# Nanobody mutations against a metallo-beta-lactamase domain-containing protein from Mesangiospermae

Target: MLYKVIPLPVWHGSGYRSLGFRFGNTCYISDVSDIPEETYPILQDCELLIMDALRPDRSSATHFGLPRALEEVRKIKPKRTLFTGMMHLMDHEVVTERLLKLRETEGIDVQLSYDGLRVPVSL

Starting nanobody, numbered sequentially: QVQLQESGGGLVQAGGSLRLSCAASGQTSSIELMGWFRQAPGKEREFVALIILRVGISYYADSVQGRFTISRDNAETTVYLQMNSLKPEDTAVYYCAAASLTEDGELDEFAYWGQGTQVTVSS

In silico complex, binder last:
Amino acid sequence: MLYKVIPLPVWHGSGYRSLGFRFGNTCYISDVSDIPEETYPILQDCELLIMDALRPDRSSATHFGLPRALEEVRKIKPKRTLFTGMMHLMDHEVVTERLLKLRETEGIDVQLSYDGLRVPVSL
Amino acid sequence: QVQLQESGGGLVQAGGSLRLSCAASGQTSSIELMGWFRQAPGKEREFVALIILRVGISYYADSVQGRFTISRDNAETTVYLQMNSLKPEDTAVYYCAAASLTEDGELDEFAYWGQGTQVTVSS
Repeated sequence: MLYKVIPLPVWHGSGYRSLGFRFGNTCYISDVSDIPEETYPILQDCELLIMDALRPDRSSATHFGLPRALEEVRKIKPKRTLFTGMMHLMDHEVVTERLLKLRETEGIDVQLSYDGLRVPVSL
Repeated sequence: QVQLQESGGGLVQAGGSLRLSCAASGQTSSIELMGWFRQAPGKEREFVALIILRVGISYYADSVQGRFTISRDNAETTVYLQMNSLKPEDTAVYYCAAASLTEDGELDEFAYWGQGTQVTVSS
């Protein structure tokens, strides 16, 4: 009846830890600069991955940019991904177009999140 | 450490609307998830809606999809449930719930619950 929330340890810059969480088959990861190898088993069978991608061209010392976030999506292989944290509206539009093309060419279901986005989920 | 207070319940005719509110107080900065559950007499508590506070992404049970909307006001750590097109089967006590992460990283279930607010939908 009650739903479990499972912590996902991640790195947030040098020497700092952050926690994502998993509930059911949804995984949420924010404030992430690297994912420890020990965390990947907890990410298996992820249906929805919600993960930071701050900007279109590169990661920062504390947060994933789009290239690293996509690398993780290819490794984790969730059914669907929502990227969060994109800093600028103009980048949001450019990246959305790129992700639509990536879905067509590689079959990777990735989308940028926005306020009011509804996500069907079984809990 | 965190207290949740629901309001907005009441009696409404089928097809009508109600708006529930849940205000969090105490150590609210660590709350990552807030949501609504409901329990009808003689039934188990069931999931209704959930929102990830940091990013505004929302989830809904199939039985309320398209009729209910969860939203947030992060300035006051408050969530709302707008309930439209109400049916007699929506009659239940509605509970607000919250989950938080700490530096210790241990979340097992939703840790915080309100006292509940009665919603009664007459035919």

All structures and binding effects here are computed, not measured, and may be mistaken.

## Loop contacts with the target's strands

Candidate 1 introduces L33F+A99S into the nanobody, and predicted affinity falls sharply. L33 in CDR1 rests against target F21 and F23, while A99 in CDR3 grazes target V5. The mutant has no reliable pose, so crowding by the larger ring is only a possibility.

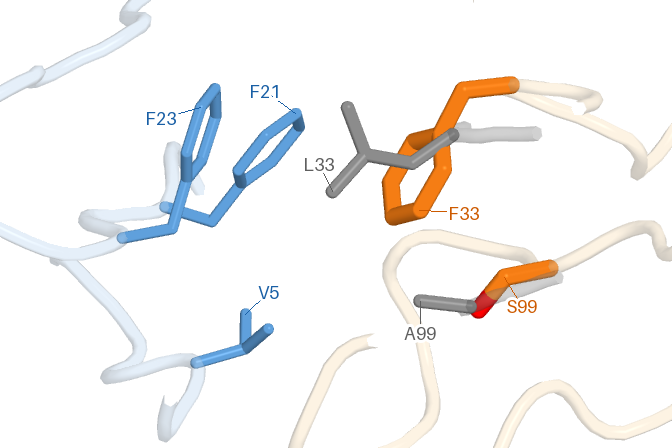
L33F+A99S near target V5, F21 and F23, with old side chains gray, new ones orange and target residues blue. In every panel, a dashed line is a polar contact in that particular model; the text goes by what most predictions agree on, which may be fewer bonds.

Candidate 2, I52V+Y59N in CDR2, is predicted to diminish binding. I52 lies against target F23 and Y28, and Y59 covers target F23, T26, L48, V119 and V121. Both replacements offer less nonpolar surface, but the model cannot place the mutant with confidence.

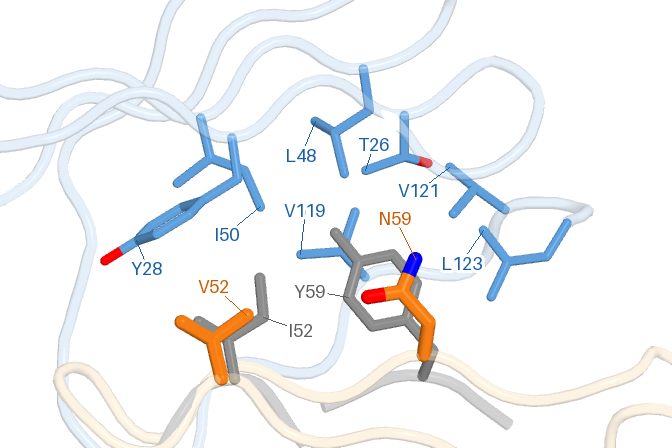
I52V+Y59N near target T26, Y28, L48, V119 and V121.

For candidate 3, I52F+L101S+G105L+D108G, the predicted effect is positive. The pose shifts, and F52 keeps target Y28 while exchanging F23 for T26. In CDR3, S101 trades packing on target L19 and F21 for a backbone hydrogen bond to L19. L105 fills space against target P7 and F21, and G108 pairs with the backbone of target V5. Binder E32 also gains hydrogen bonds to target Y28 and S30. No single mutation can be credited, and all four enter the running best.

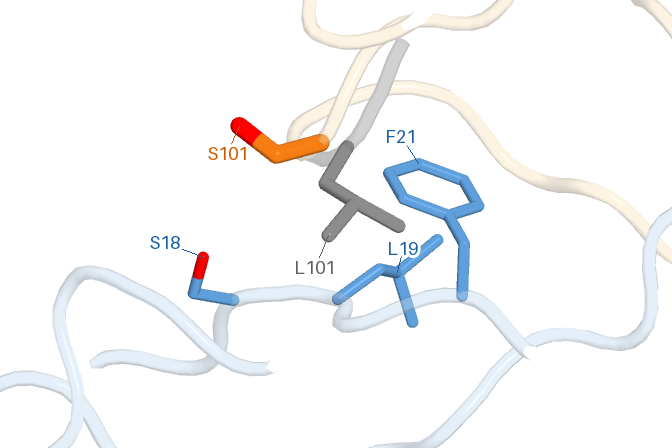
L101S near target S18, L19 and F21, with the old binder superposed on the new pose.

Candidate 4, L33P+G56T+G108Y, is predicted to be strongly deleterious. L33 now sits against target V5 and F21, G56 in CDR2 has no stable partner, and G108 bonds to target V5. Adding proline and replacing two flexible glycines may strain the loops, though no dependable pose is available to show it.

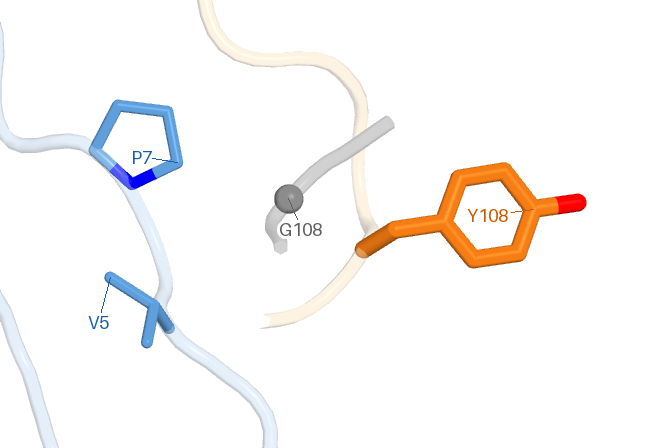
G108Y near target V5 and P7.

With candidate 5, I57L+L105Y+F110I, computed binding goes down steeply. L57 retains target I50 and V119, and I110 retains target V5. Y105, however, leaves target P7 and F21 for P9, R17 and L19, and G108 loses its backbone bond. This suggests that the larger ring displaces CDR3, although the other mutations may contribute.

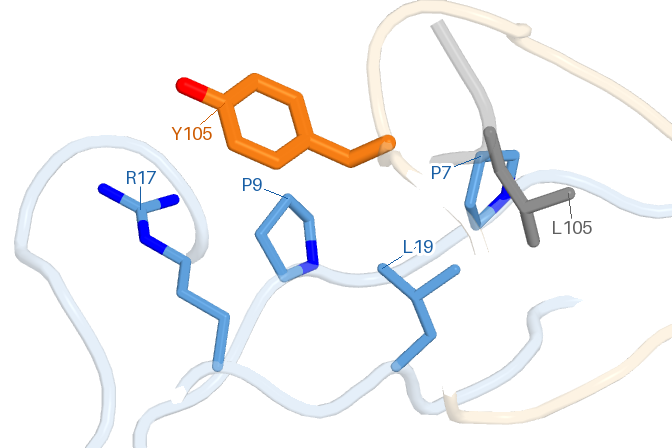
L105Y near target P7, P9, R17 and L19, with the old binder superposed on the new pose.

Candidate 6, E32Y+S101F, has a large negative predicted effect. Tyrosine removes a charge that lies unfavorably close to target D31, but also replaces the carboxylate that bonds to target Y28 and S30. Phenylalanine adds bulk where S101 meets the backbone of target L19. Without a trustworthy pose, the cause stays open.

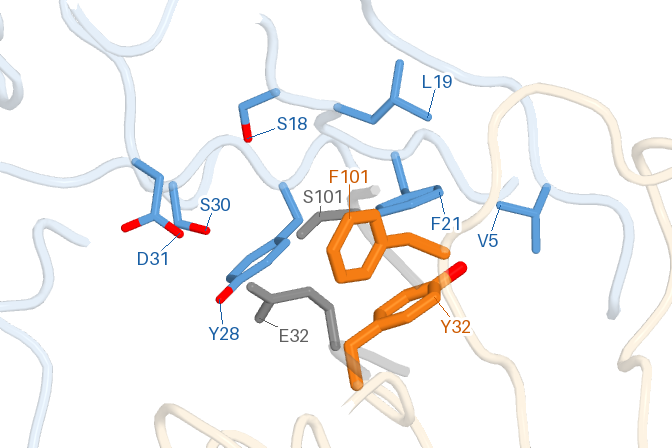
E32Y+S101F near target L19, F21, Y28, S30 and D31.

## CDR2, the patch around target V119 and neighboring loops

Predicted affinity falls for candidate 7, I57Y+S58P. Y57 keeps target I50 and V119, adds L48 and hydrogen-bonds to the V119 backbone. P58 loses serine's faint contact with target R118. These contacts do not explain the decline, though proline, lacking an amide hydrogen, may be a poor fit beside a target strand.

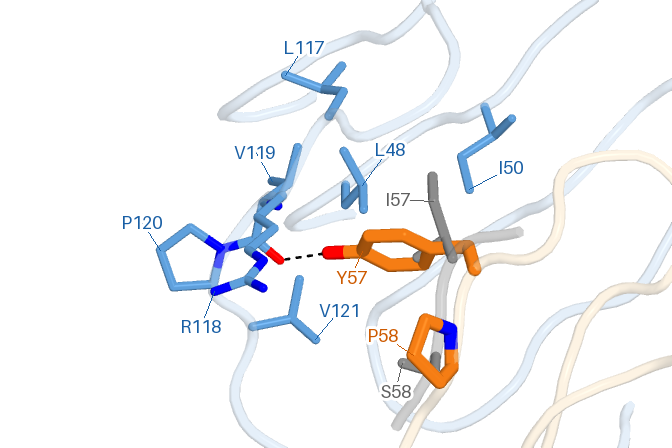
I57Y+S58P near target L48, I50, R118 and V119.

Candidate 8, Y59F+E103I+L105S+E109S, is predicted to be deleterious. Lacking the hydroxyl, F59 loses the hydrogen bond to target T26 and moves from target F23 and L123 toward L48, I50 and V119. Neither I103 nor S105 holds a steady contact, so the packing on target P7 and F21 disappears. A new backbone bond from S109 to target V5 apparently does not compensate.

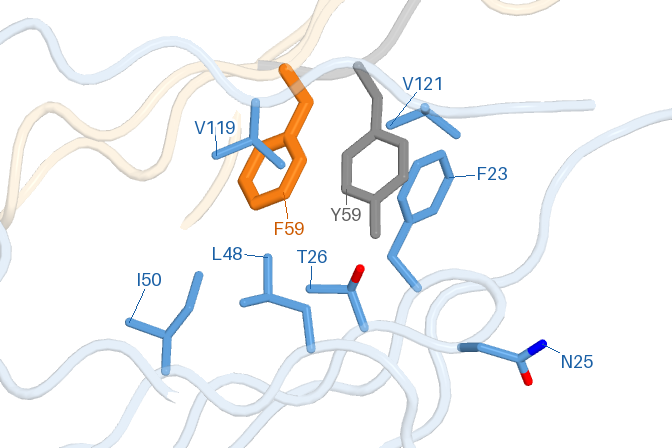
Y59F near target F23, T26, L48, I50, V119 and V121.

Candidate 9, L33S+G56I+Y59W+G108V, is predicted to diminish binding greatly and gives no reliable pose. Serine removes the nonpolar side chain facing target V5 and F21, and tryptophan enlarges the ring beside target T26 and V121. Branched residues also replace two glycines, so several causes are plausible.

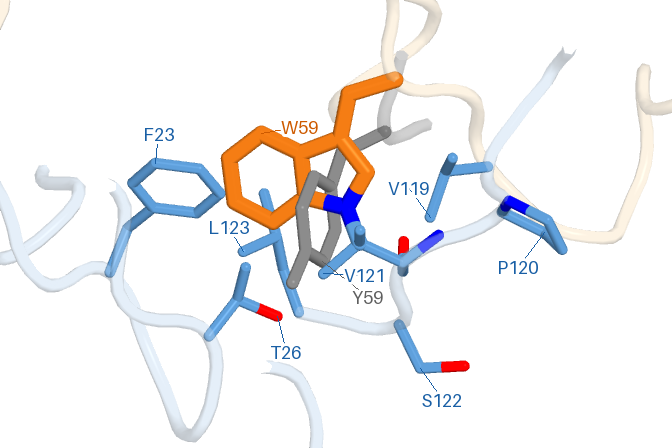
Y59W near target F23, T26, V119, V121 and L123.

For candidate 10, F52Y+Y59W+S101H, computed binding goes far down. Each side chain grows: position 52 beside target T26 and Y28, position 59 beside target F23 and V121, and position 101 beside target L19. The placement is again uncertain. Tryptophan may be too large at 59, but it is never tested alone.

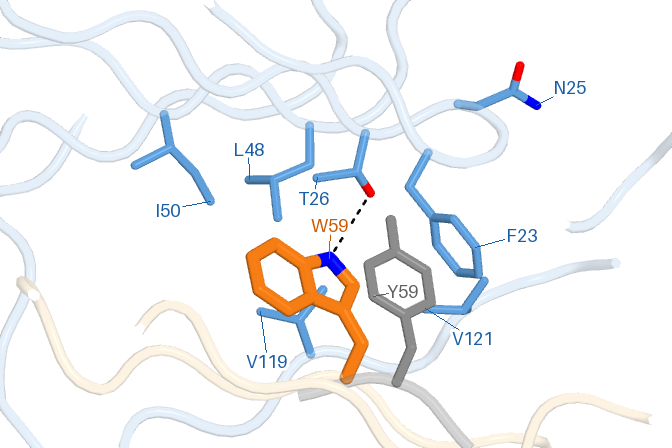
Y59W near target F23, T26, L48, I50 and V121.

The predicted effect of candidate 11, L33M+G56L+G108A, is strongly negative. M33 keeps target F21 but loses V5, L56 only brushes target G116 and L117, and A108 preserves the backbone bond to target V5. Such modest changes hardly explain the drop. Every candidate replacing L33 or G56 fares badly in the predictions, although always alongside other mutations.

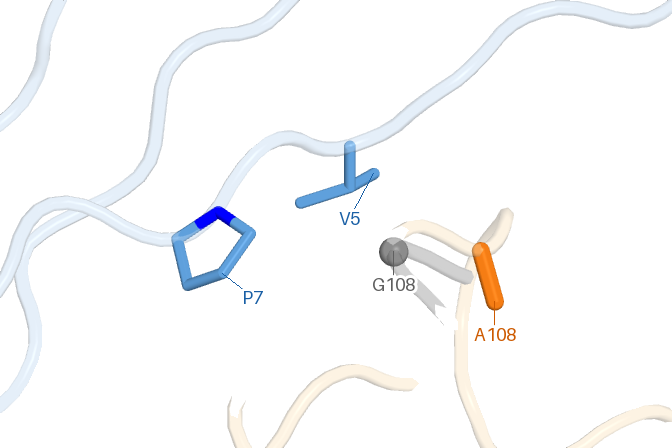
G108A near target V5 and P7.

Candidate 12, S101A+E103D, is predicted to be neutral and is not kept. A101 makes the same backbone bond to target L19, and D103, like glutamate, scarcely reaches that residue. The serine hydroxyl therefore seems dispensable.

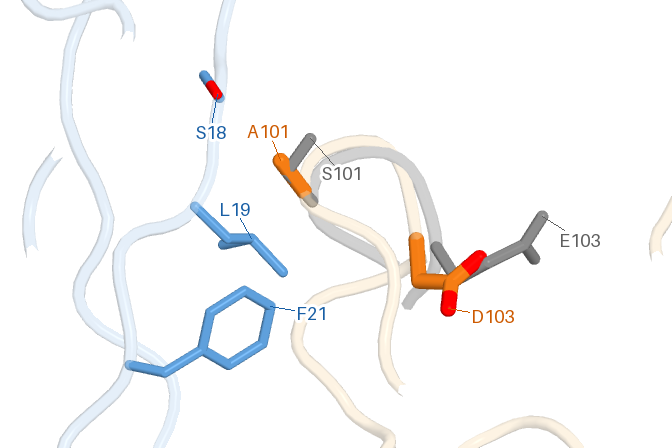
S101A+E103D near target S18, L19 and F21.

Candidate 13, E32R+Y59S+L105P, leaves predicted affinity about level, and the running best stands. In a shifted pose, R32 turns the repulsion with target D31 into a salt bridge but gives up the hydrogen bonds to target Y28 and S30. S59 covers less surface than tyrosine yet bonds to the backbone of target V119, while P105 loses target P7 and F21. Gains and losses may cancel.

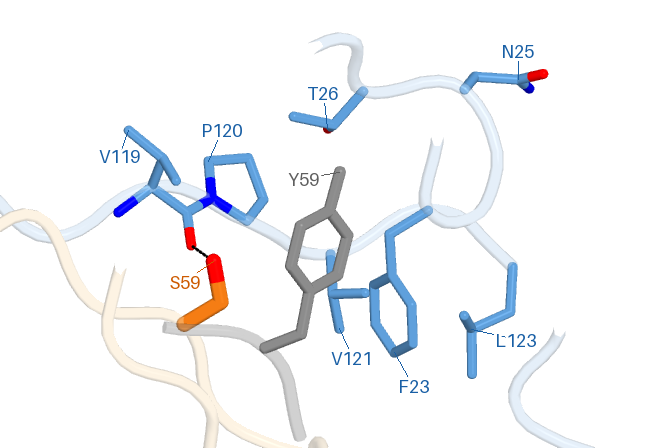
Y59S near target F23, T26, V119, V121 and L123.

## CDR3 and the target's N-terminal region

Candidate 14, E103G+G108D, is predicted to boost binding and becomes the running best. The restored D108 exchanges the backbone bond to target V5 for packing and a salt bridge with target K4. G103 stays at the periphery, near target R17 and L19, while binder L105 leaves target F21 for P9 and R17. The charge pair may help, as may added loop flexibility, and the two are not separated.

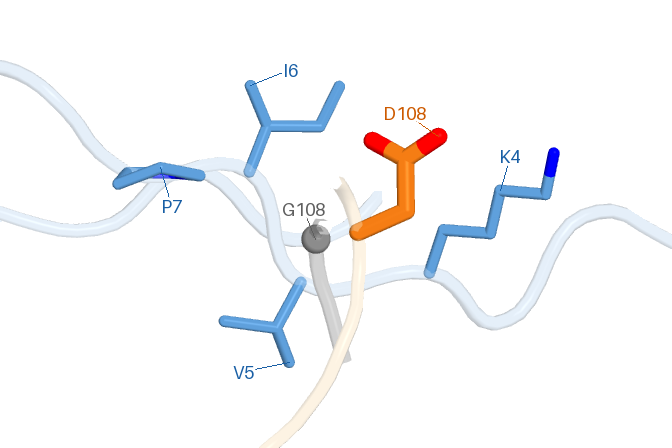
G108D near target K4, V5, I6 and P7.

Computed binding is essentially unchanged for candidate 15, G103S+D104R, which is set aside. Both positions only skim target L19 before and after, and binder L105 loses target R17. Even a charge reversal is tolerated, consistent with these residues lying at the rim.

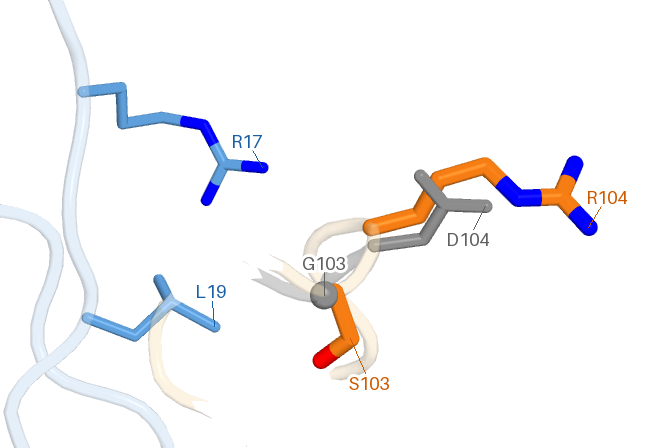
G103S+D104R near target R17 and L19.

## The surface around target F21 and V121

Candidate 16, Y59L+S101L, is predicted to be beneficial, and both mutations are carried forward. L59 gives up the hydrogen bond to target T26 but packs against target T26, V119 and V121. L101 swaps its backbone bond for renewed packing on target L19 and F21. As the pose shifts, binder framework residues F37 and F47 engage target Y3, while binder E32 loses target Y28 and S30. The leucines may suit these largely nonpolar surfaces and let the framework settle closer.

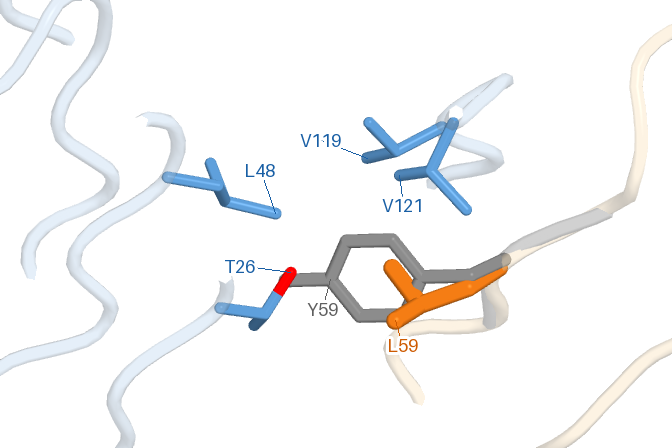
Y59L near target T26, L48, V119 and V121, with the old binder superposed on the new pose.

With candidate 17, E32R+F52I+E109N, predicted affinity rises, and all three mutations are kept. Where E32 only rested on target F21, R32 hydrogen-bonds to the backbone of target L19, without the salt bridge seen in candidate 13. I52 retains target F21 and Y28 but releases I50. E109 merely grazed target L2, Y3 and K4, whereas N109 packs on target V5 and bonds to its backbone. The new hydrogen bonds plausibly outweigh losses elsewhere, including the bond from binder R54 to target S30.

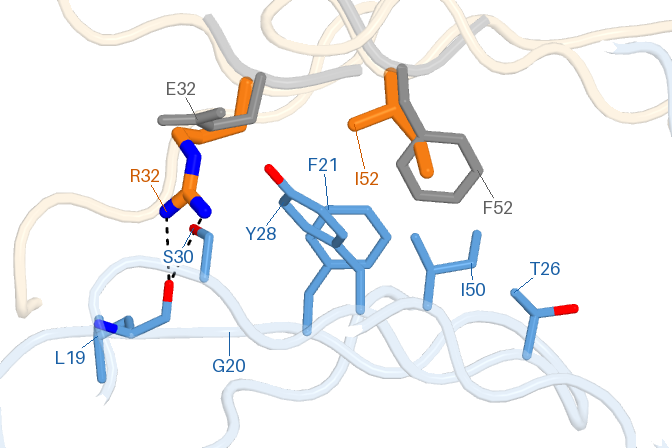
E32R+F52I near target L19, G20, F21, Y28 and I50.

## What the predictions favor

Candidate 17 is the best design overall, with a confidently modelled interface and much stronger predicted binding than the start. Positions 52, 101 and 108 have reverted, leaving E32R+Y59L+E103G+G105L+E109N as the net change.

Final nanobody: QVQLQESGGGLVQAGGSLRLSCAASGQTSSIRLMGWFRQAPGKEREFVALIILRVGISLYADSVQGRFTISRDNAETTVYLQMNSLKPEDTAVYYCAAASLTGDLELDNFAYWGQGTQVTVSS

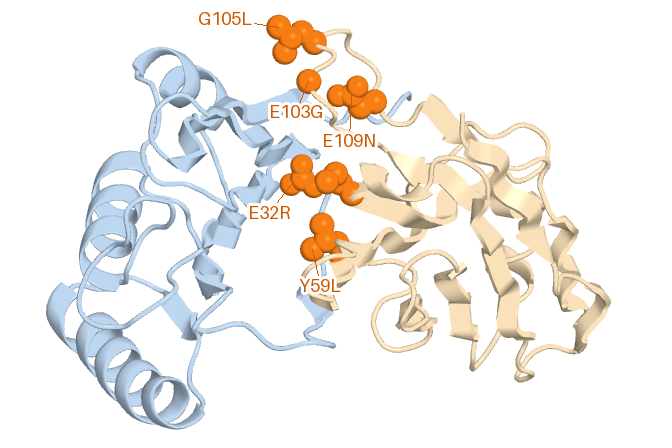
The final complex, with the target pale blue, the binder pale orange and side chains that differ from the start as orange spheres.

The predictions favor broad nonpolar coverage of the target's strands. Binder L33, I52 and L101 surround target F21, while binder F47, L50 and F110 meet target F23. Binder I57 lies on target I50 and L82, L59 on target V119 and V121, and L105 on target P7. Medium-sized aliphatic side chains suit the loop positions among these, although phenylalanine at 52 and small residues at 101 are also accommodated.

Polar contacts appear to fix the alignment. Binder G56, S58 and Y60 pair with the target backbone between G116 and V121, and binder R32 and N109 bond to the backbone of target L19 and V5. Binder R54 and R72 supply positive charges opposite target D31 and D115. Binder positions 103 and 104 make little contact and tolerate some variation.

The changes to avoid, all inferred from combined mutations, are replacing binder L33 or G56, proline at 58, tryptophan at 59, and aromatic rings at 101, 105 or 108.